# A nanobody against a Pseudofrankia helix-turn-helix domain protein

The nanobody covered a surface of the Pseudofrankia helix-turn-helix domain protein formed by helices near each end of the chain and their adjoining loops. All structures and binding outcomes described here were computed, and none was measured experimentally.

Target sequence: MAANRTSTSVRTPLPHELREERRQAGRTQREVADEMDWSESKIYRIEKGEVGISTTDLKALLSYYRVTDEDRISYLIRMRRAGREAGPPGS

Starting nanobody: EVQLVESGGGLVQTGGSLRLSCTASGSISNILFMGWYRQVPGTQYELVAGITIFGSIHYEDSVKGRFTISRDNAKNTLYLQMNSLKPEDTGMYYCAGLTVDRPRRSWGQGTQVTVSS

The predicted pose of the binder on its target:
Amino acid sequence: MAANRTSTSVRTPLPHELREERRQAGRTQREVADEMDWSESKIYRIEKGEVGISTTDLKALLSYYRVTDEDRISYLIRMRRAGREAGPPGS
Amino acid sequence: EVQLVESGGGLVQTGGSLRLSCTASGSISNILFMGWYRQVPGTQYELVAGITIFGSIHYEDSVKGRFTISRDNAKNTLYLQMNSLKPEDTGMYYCAGLTVDRPRRSWGQGTQVTVSS
Repeated sequence: MAANRTSTSVRTPLPHELREERRQAGRTQREVADEMDWSESKIYRIEKGEVGISTTDLKALLSYYRVTDEDRISYLIRMRRAGREAGPPGS
Repeated sequence: EVQLVESGGGLVQTGGSLRLSCTASGSISNILFMGWYRQVPGTQYELVAGITIFGSIHYEDSVKGRFTISRDNAKNTLYLQMNSLKPEDTGMYYCAGLTVDRPRRSWGQGTQVTVSS
């Protein structure tokens, strides 16, 4: 509950899609944490959308999952960028 | 750029239904993601439902089984069928779309949904 999110960040499907990429790669959250040198809590929070992921970490994660389709990779990077933006203008 | 226009909001009793529509115009052939977001005043925006270019459909847990998102490509329209509405579904609903050629989502003006007890 104590996640430090601003009211200006607006979620995308990226957290869910990263969970699905991990599941399709056959990896546990512990295995990801070990590979990325993260706490297991960090991958859990990323997949819940509670914390963001840097572009560098996203690329490393997708490489670890063996995601090689350039259109898929580009889409996920675009979704990451969109997830940092504020909500609708003039709301 | 894509322009998005929402419609279909209104006042409805608990247990009722509404169908939201979002019509896209402009450069719509390049849409990577379209979705519905909602905001209760004083809260963060919540992704209610979305469809990706890859055909994946995403729902917020609290609306699964009650809401259905769909797309009519011939009409460039995204729909949200909202059934079994509850007071906690009350909020401003926005359509958003992400295109391949823009880094930011395009947003509609929003449509109010109010669910009375």

Residues are numbered sequentially along each chain, without an antibody numbering scheme. Every swap was made in the binder, and each step was built on and compared with the best design so far.

## CDR2 and CDR3 along the target helices

With T52Y in CDR2, the modelled complex seemed far more loosely bound. Threonine had rested against target Y75, whereas the tyrosine variant could not be placed reliably on the target. A large ring may not fit there, and the swap was dropped.

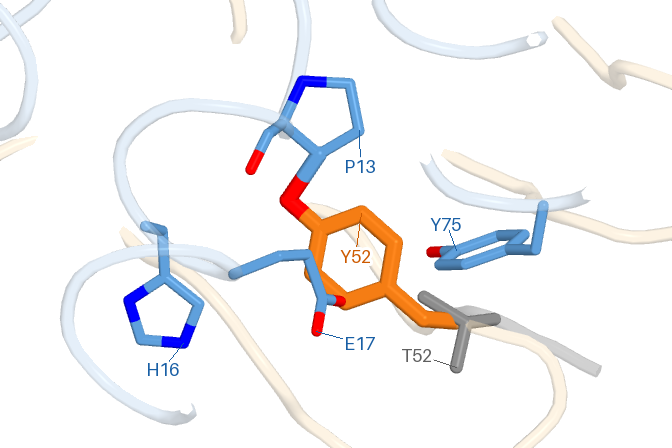
T52Y with target P13, H16, E17 and Y75, showing the old side chain in gray, the new one in orange and target residues in blue. Only one of the repeated predictions is pictured each time, with dashes for its possible hydrogen bonds; the description keeps to bonds found in a majority of the models.

The R102G form of the binder, altered in CDR3, was predicted to grip the target more tightly and became the best design so far. Both residues hydrogen-bonded to target R78 through their backbone, so that bond needed no side chain. Removing a positive charge near R78 may have helped, although binder Y45 lost a hydrogen bond to target S91.

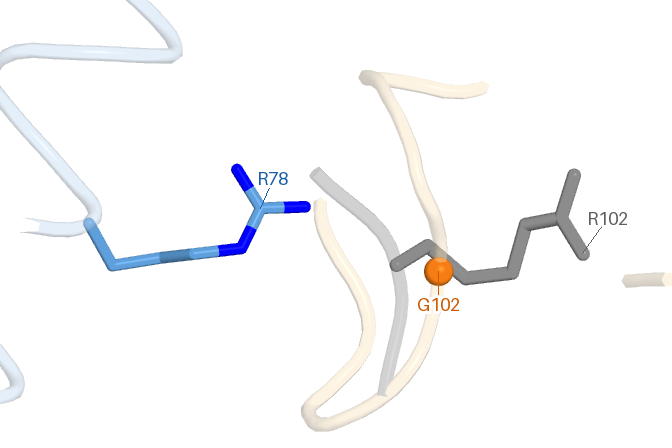
R102G with target R78.

According to the prediction, T52F/L98D made the binder much worse at holding the target, and both were discarded. No dependable binding arrangement emerged. Another ring at position 52 may have crowded target Y75, or aspartate may have poorly replaced the CDR3 leucine that lay against target R78 and M79.

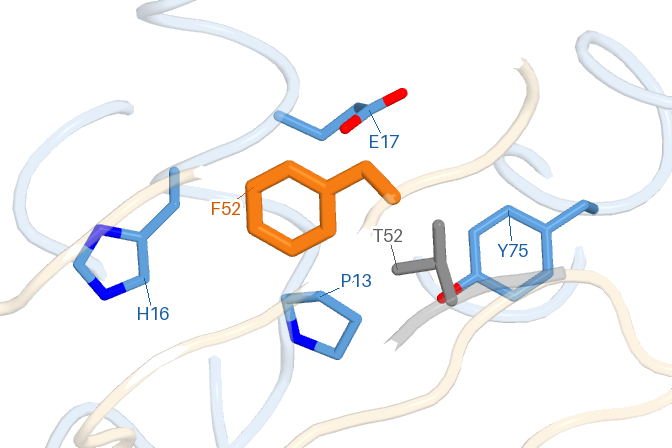
T52F with target P13, H16, E17 and Y75.

With V100I in CDR3, the predicted complex seemed more loosely bound, and the swap was not kept. Valine and isoleucine each only grazed target R78, so the contacts did not explain the loss.

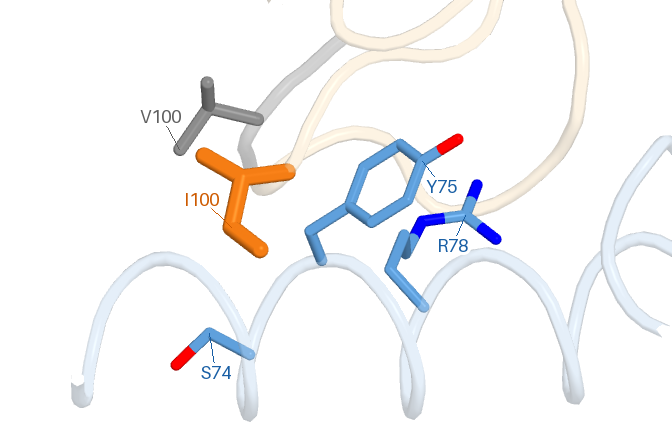
V100I with target S74, Y75 and R78, with the old binder overlaid on the new pose.

The T52N/V100I form was predicted to grip the target far more tightly, and both swaps were carried forward. N52 stayed against target Y75 and added hydrogen bonds to it and to target E17, while I100 made no lasting contact. Because V100I alone had been unfavorable, the gain probably came from asparagine, whose small amide linked the two helices. Binder H58 meanwhile lost its hydrogen bond to target H16 and its contact with E17.

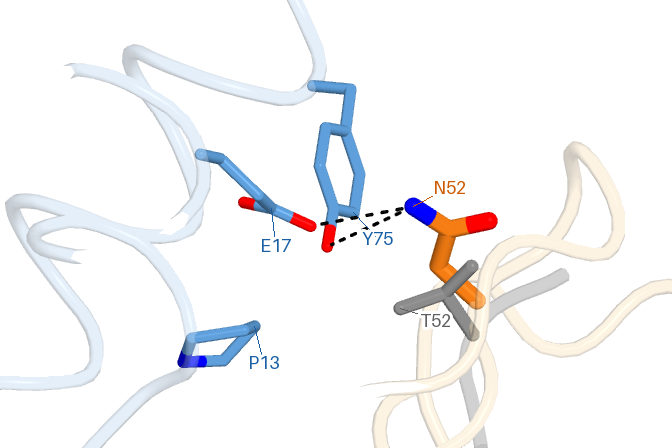
T52N with target P13, E17 and Y75.

## The ring side chains of CDR2

According to the prediction, F54G made the binder worse at holding the target. Phenylalanine had covered target D71, R72 and Y75, and glycine kept none of these contacts. The ring probably contributed by burying that stretch of helix, and F54 was retained.

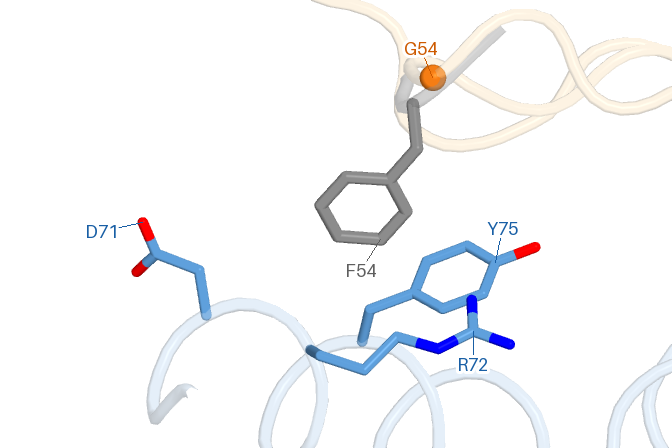
F54G with target D71, R72 and Y75.

With H58F, the modelled complex seemed about as tightly bound as before, and the swap was not adopted at this step. Either ring lay against target P13 and H16, suggesting that a flat surface mattered more here than histidine's polarity. Framework residues Y37 and Y45 exchanged packing against target R11 for packing against V10.

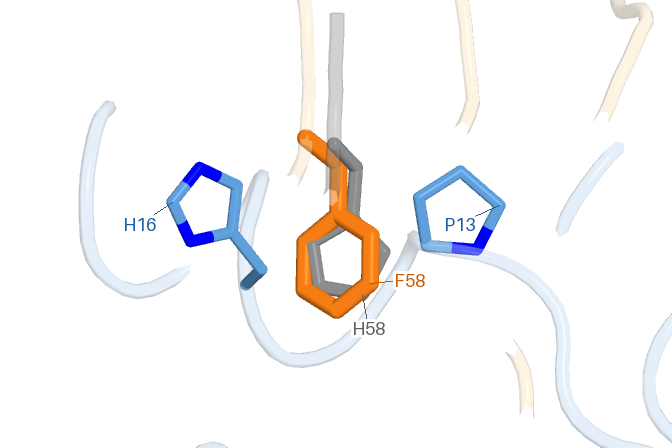
H58F with target P13 and H16.

## CDR3 beside target E85

The R105E form was predicted to grip the target far less tightly and was set aside. Arginine had formed a salt bridge with target E85 and hydrogen bonds to the backbone of target R11 and A82. Glutamate merely brushed target R11, T12 and A82. It cannot donate hydrogen bonds to backbone carbonyls, and its charge probably repelled E85.

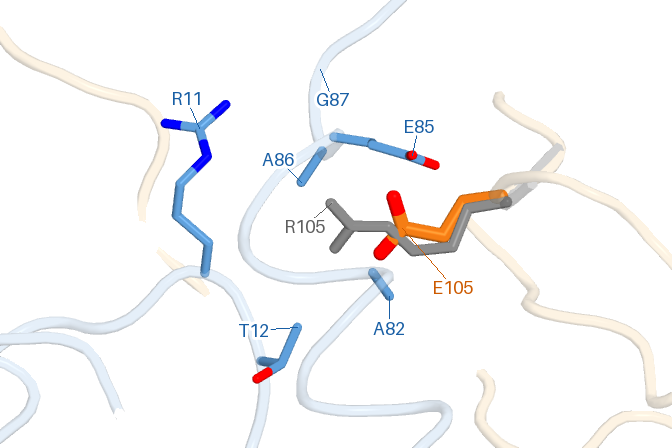
R105E with target R11, T12, A82, E85, A86 and G87.

According to the prediction, L32F/R104S/R105Q made the binder much worse at holding the target, and none was kept. In CDR1, F32 preserved leucine's contacts with target Y75 and R78 and added M79. S104 hydrogen-bonded to target E85, and Q105 to the backbone of target A82, E85 and A86. These additions apparently did not offset the lost salt bridge and link to target R11, although the swaps could not be judged separately.

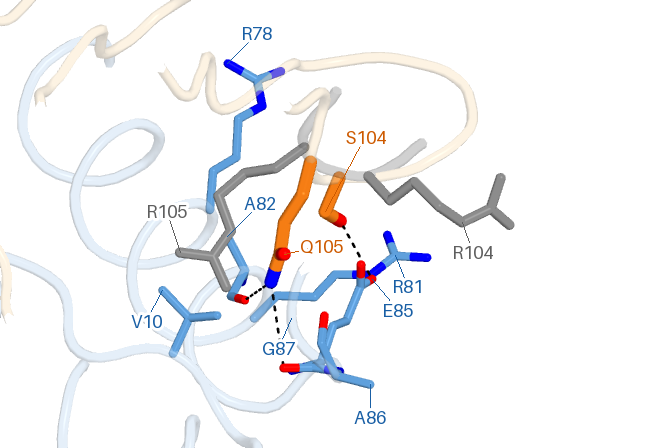
R105Q and R104S with target V10, R78, R81, A82, E85, A86 and G87.

With R105S, the computed complex seemed far more loosely bound, so arginine stayed. Serine hydrogen-bonded to target E85 but formed no salt bridge and reached neither R11 nor A82. Since a neutral residue also fared badly, repulsion was unlikely to be the whole explanation at this position. Arginine's length and positive charge both appeared useful.

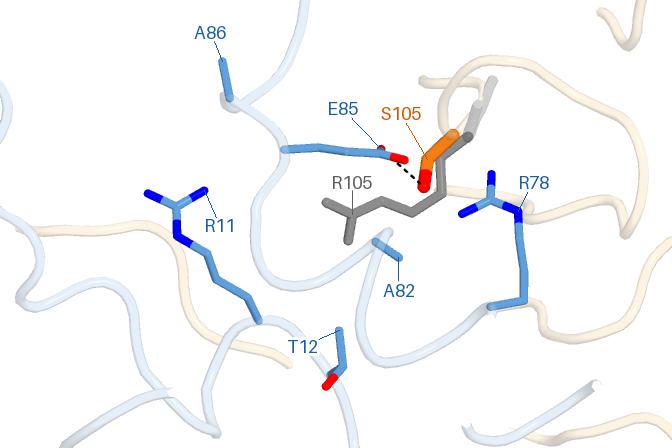
R105S with target R11, T12, R78, A82, E85 and A86.

## CDR1 and the neighboring loops

The L32F/P103A/R104I form was predicted to grip the target far less tightly and was discarded. F32 again reached target M79, but the binder settled in a different position. A103 lacked proline's backbone hydrogen bond to target R78, and I104 lost arginine's contact with target E85. Weaker CDR3 anchoring was a plausible cause, though no single swap could be blamed.

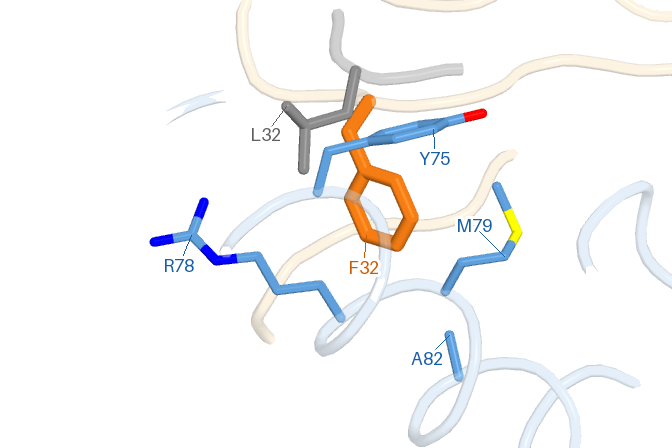
L32F with target Y75, R78, M79 and A82.

According to the prediction, L32I/G102R/R104Y made the binder much worse at holding the target, and none was carried forward. I32 still lay against target Y75 and R78, and R102 kept the backbone bond to R78, but Y104 only skimmed R78 and E85. Reversing the favorable R102G swap and removing a positive charge beside E85 may both have contributed.

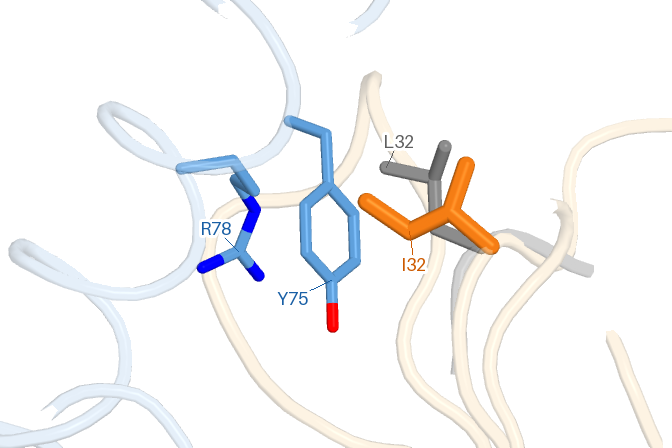
L32I with target Y75 and R78.

With I31F/H58F/P103E, the modelled complex seemed more tightly bound, and this became the best design so far. Position 31 in CDR1 made no persistent target contact before or after, and F58 lay against target P13 and H16 as histidine had. E103 gave up proline's backbone bond to target R78 and only grazed E85, while the binder moved and its T99 gained a backbone bond to R78. H58F alone had been neutral, so the gain presumably involved the other swaps or the combination, but the contacts did not settle which.

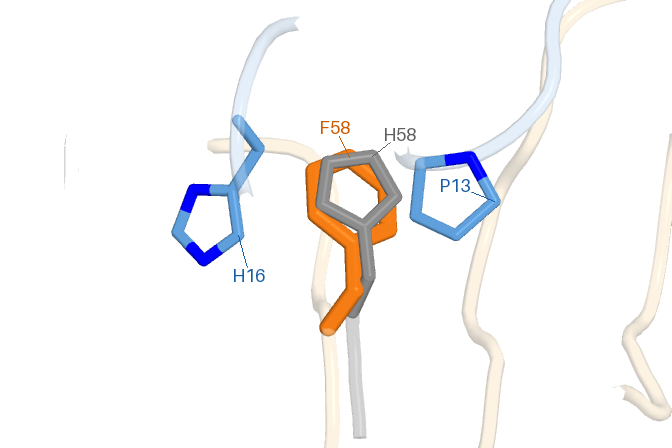
H58F with target P13 and H16.

The L32F/R105N form was predicted to grip the target far less tightly and was not kept. F32 once more added target M79. N105 hydrogen-bonded to target E85 and the backbone of A82, but lost the salt bridge and arginine's bonds to the backbone of target V10 and R11. Binder N52 also lost its bond to target E17. The result fitted a need for arginine at position 105, although L32F was never tested alone.

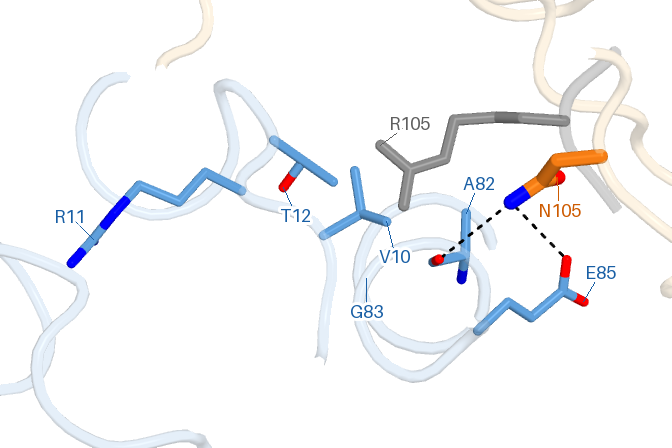
R105N with target V10, R11, T12, A82, G83 and E85.

According to the prediction, F54W/E103D/R104G made the binder worse at holding the target, and all were dropped. W54 covered the same target residues as phenylalanine, D71, R72 and Y75, while D103 stayed at the fringe of target E85. G104 retained little of arginine's contact with E85, a possible but unisolated cause of the decline.

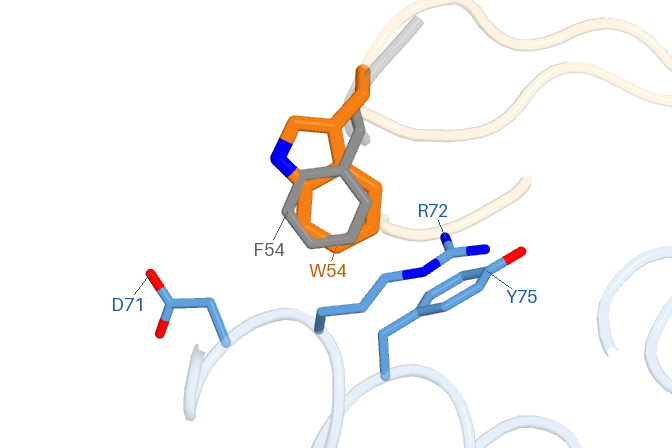
F54W with target D71, R72 and Y75.

With R104Y/R105V, the computed complex seemed far more loosely bound, and the pair was discarded. Neither new residue held a stable target contact. The binder was displaced, and its T99 and G102 lost their backbone bonds to target R78. Removing both positive charges near target E85 probably unseated CDR3.

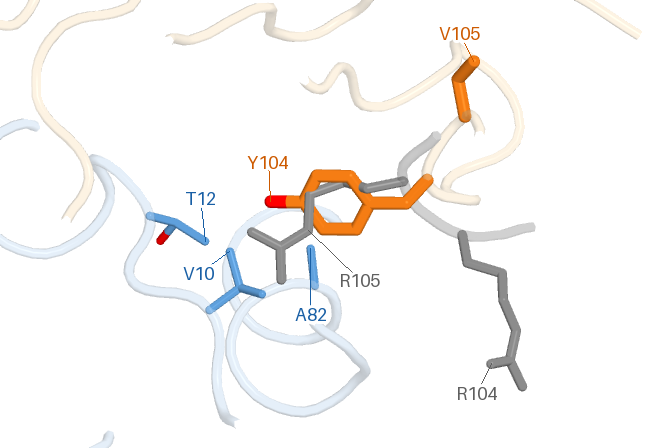
R105V and R104Y with target V10, T12 and A82, with the old binder overlaid on the new pose.

## The overall interface

The best design overall carried I31F/T52N/H58F/V100I/R102G/P103E. It was predicted to bind far more tightly than the starting nanobody, and its interface was modelled with confidence.

Final nanobody: EVQLVESGGGLVQTGGSLRLSCTASGSISNFLFMGWYRQVPGTQYELVAGINIFGSIFYEDSVKGRFTISRDNAKNTLYLQMNSLKPEDTGMYYCAGLTIDGERRSWGQGTQVTVSS

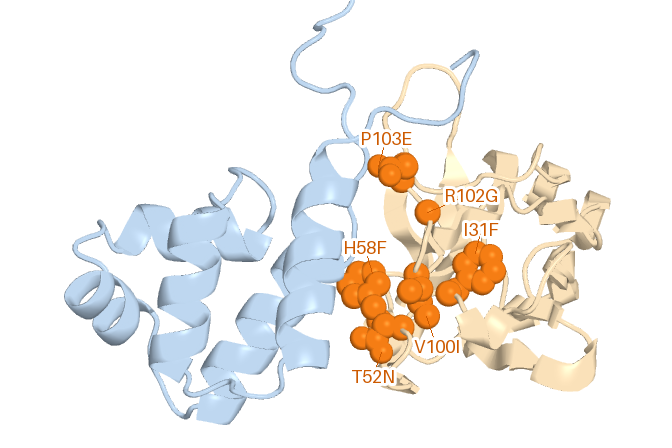
The final complex, with the target in pale blue, the binder in pale orange and side chains that differ from the start as orange spheres.

The predictions favored arginine at binder position 105, where it paired with target E85 and bonded to the backbone of V10, R11 and A82. Every design that replaced it fared far worse. They also favored keeping R104 beside E85, although it was only changed alongside other residues. Glycine was preferred to arginine at position 102, in a stretch of CDR3 that held target R78 through its backbone.

In CDR2, the predictions favored a small polar asparagine at position 52 between target E17 and Y75, phenylalanine at 54 over target D71, R72 and Y75, and either histidine or phenylalanine at 58 against target P13 and H16. Binder L32 and L98 supplied nonpolar contacts along the helix bearing R78, while the unvaried F33, Y37, Y45, L47 and W107 covered target M79, P13 and the loops. The changes to avoid, on these predictions, were a bulky ring at 52, loss of the ring at 54, and a shorter, neutral or acidic side chain at 105.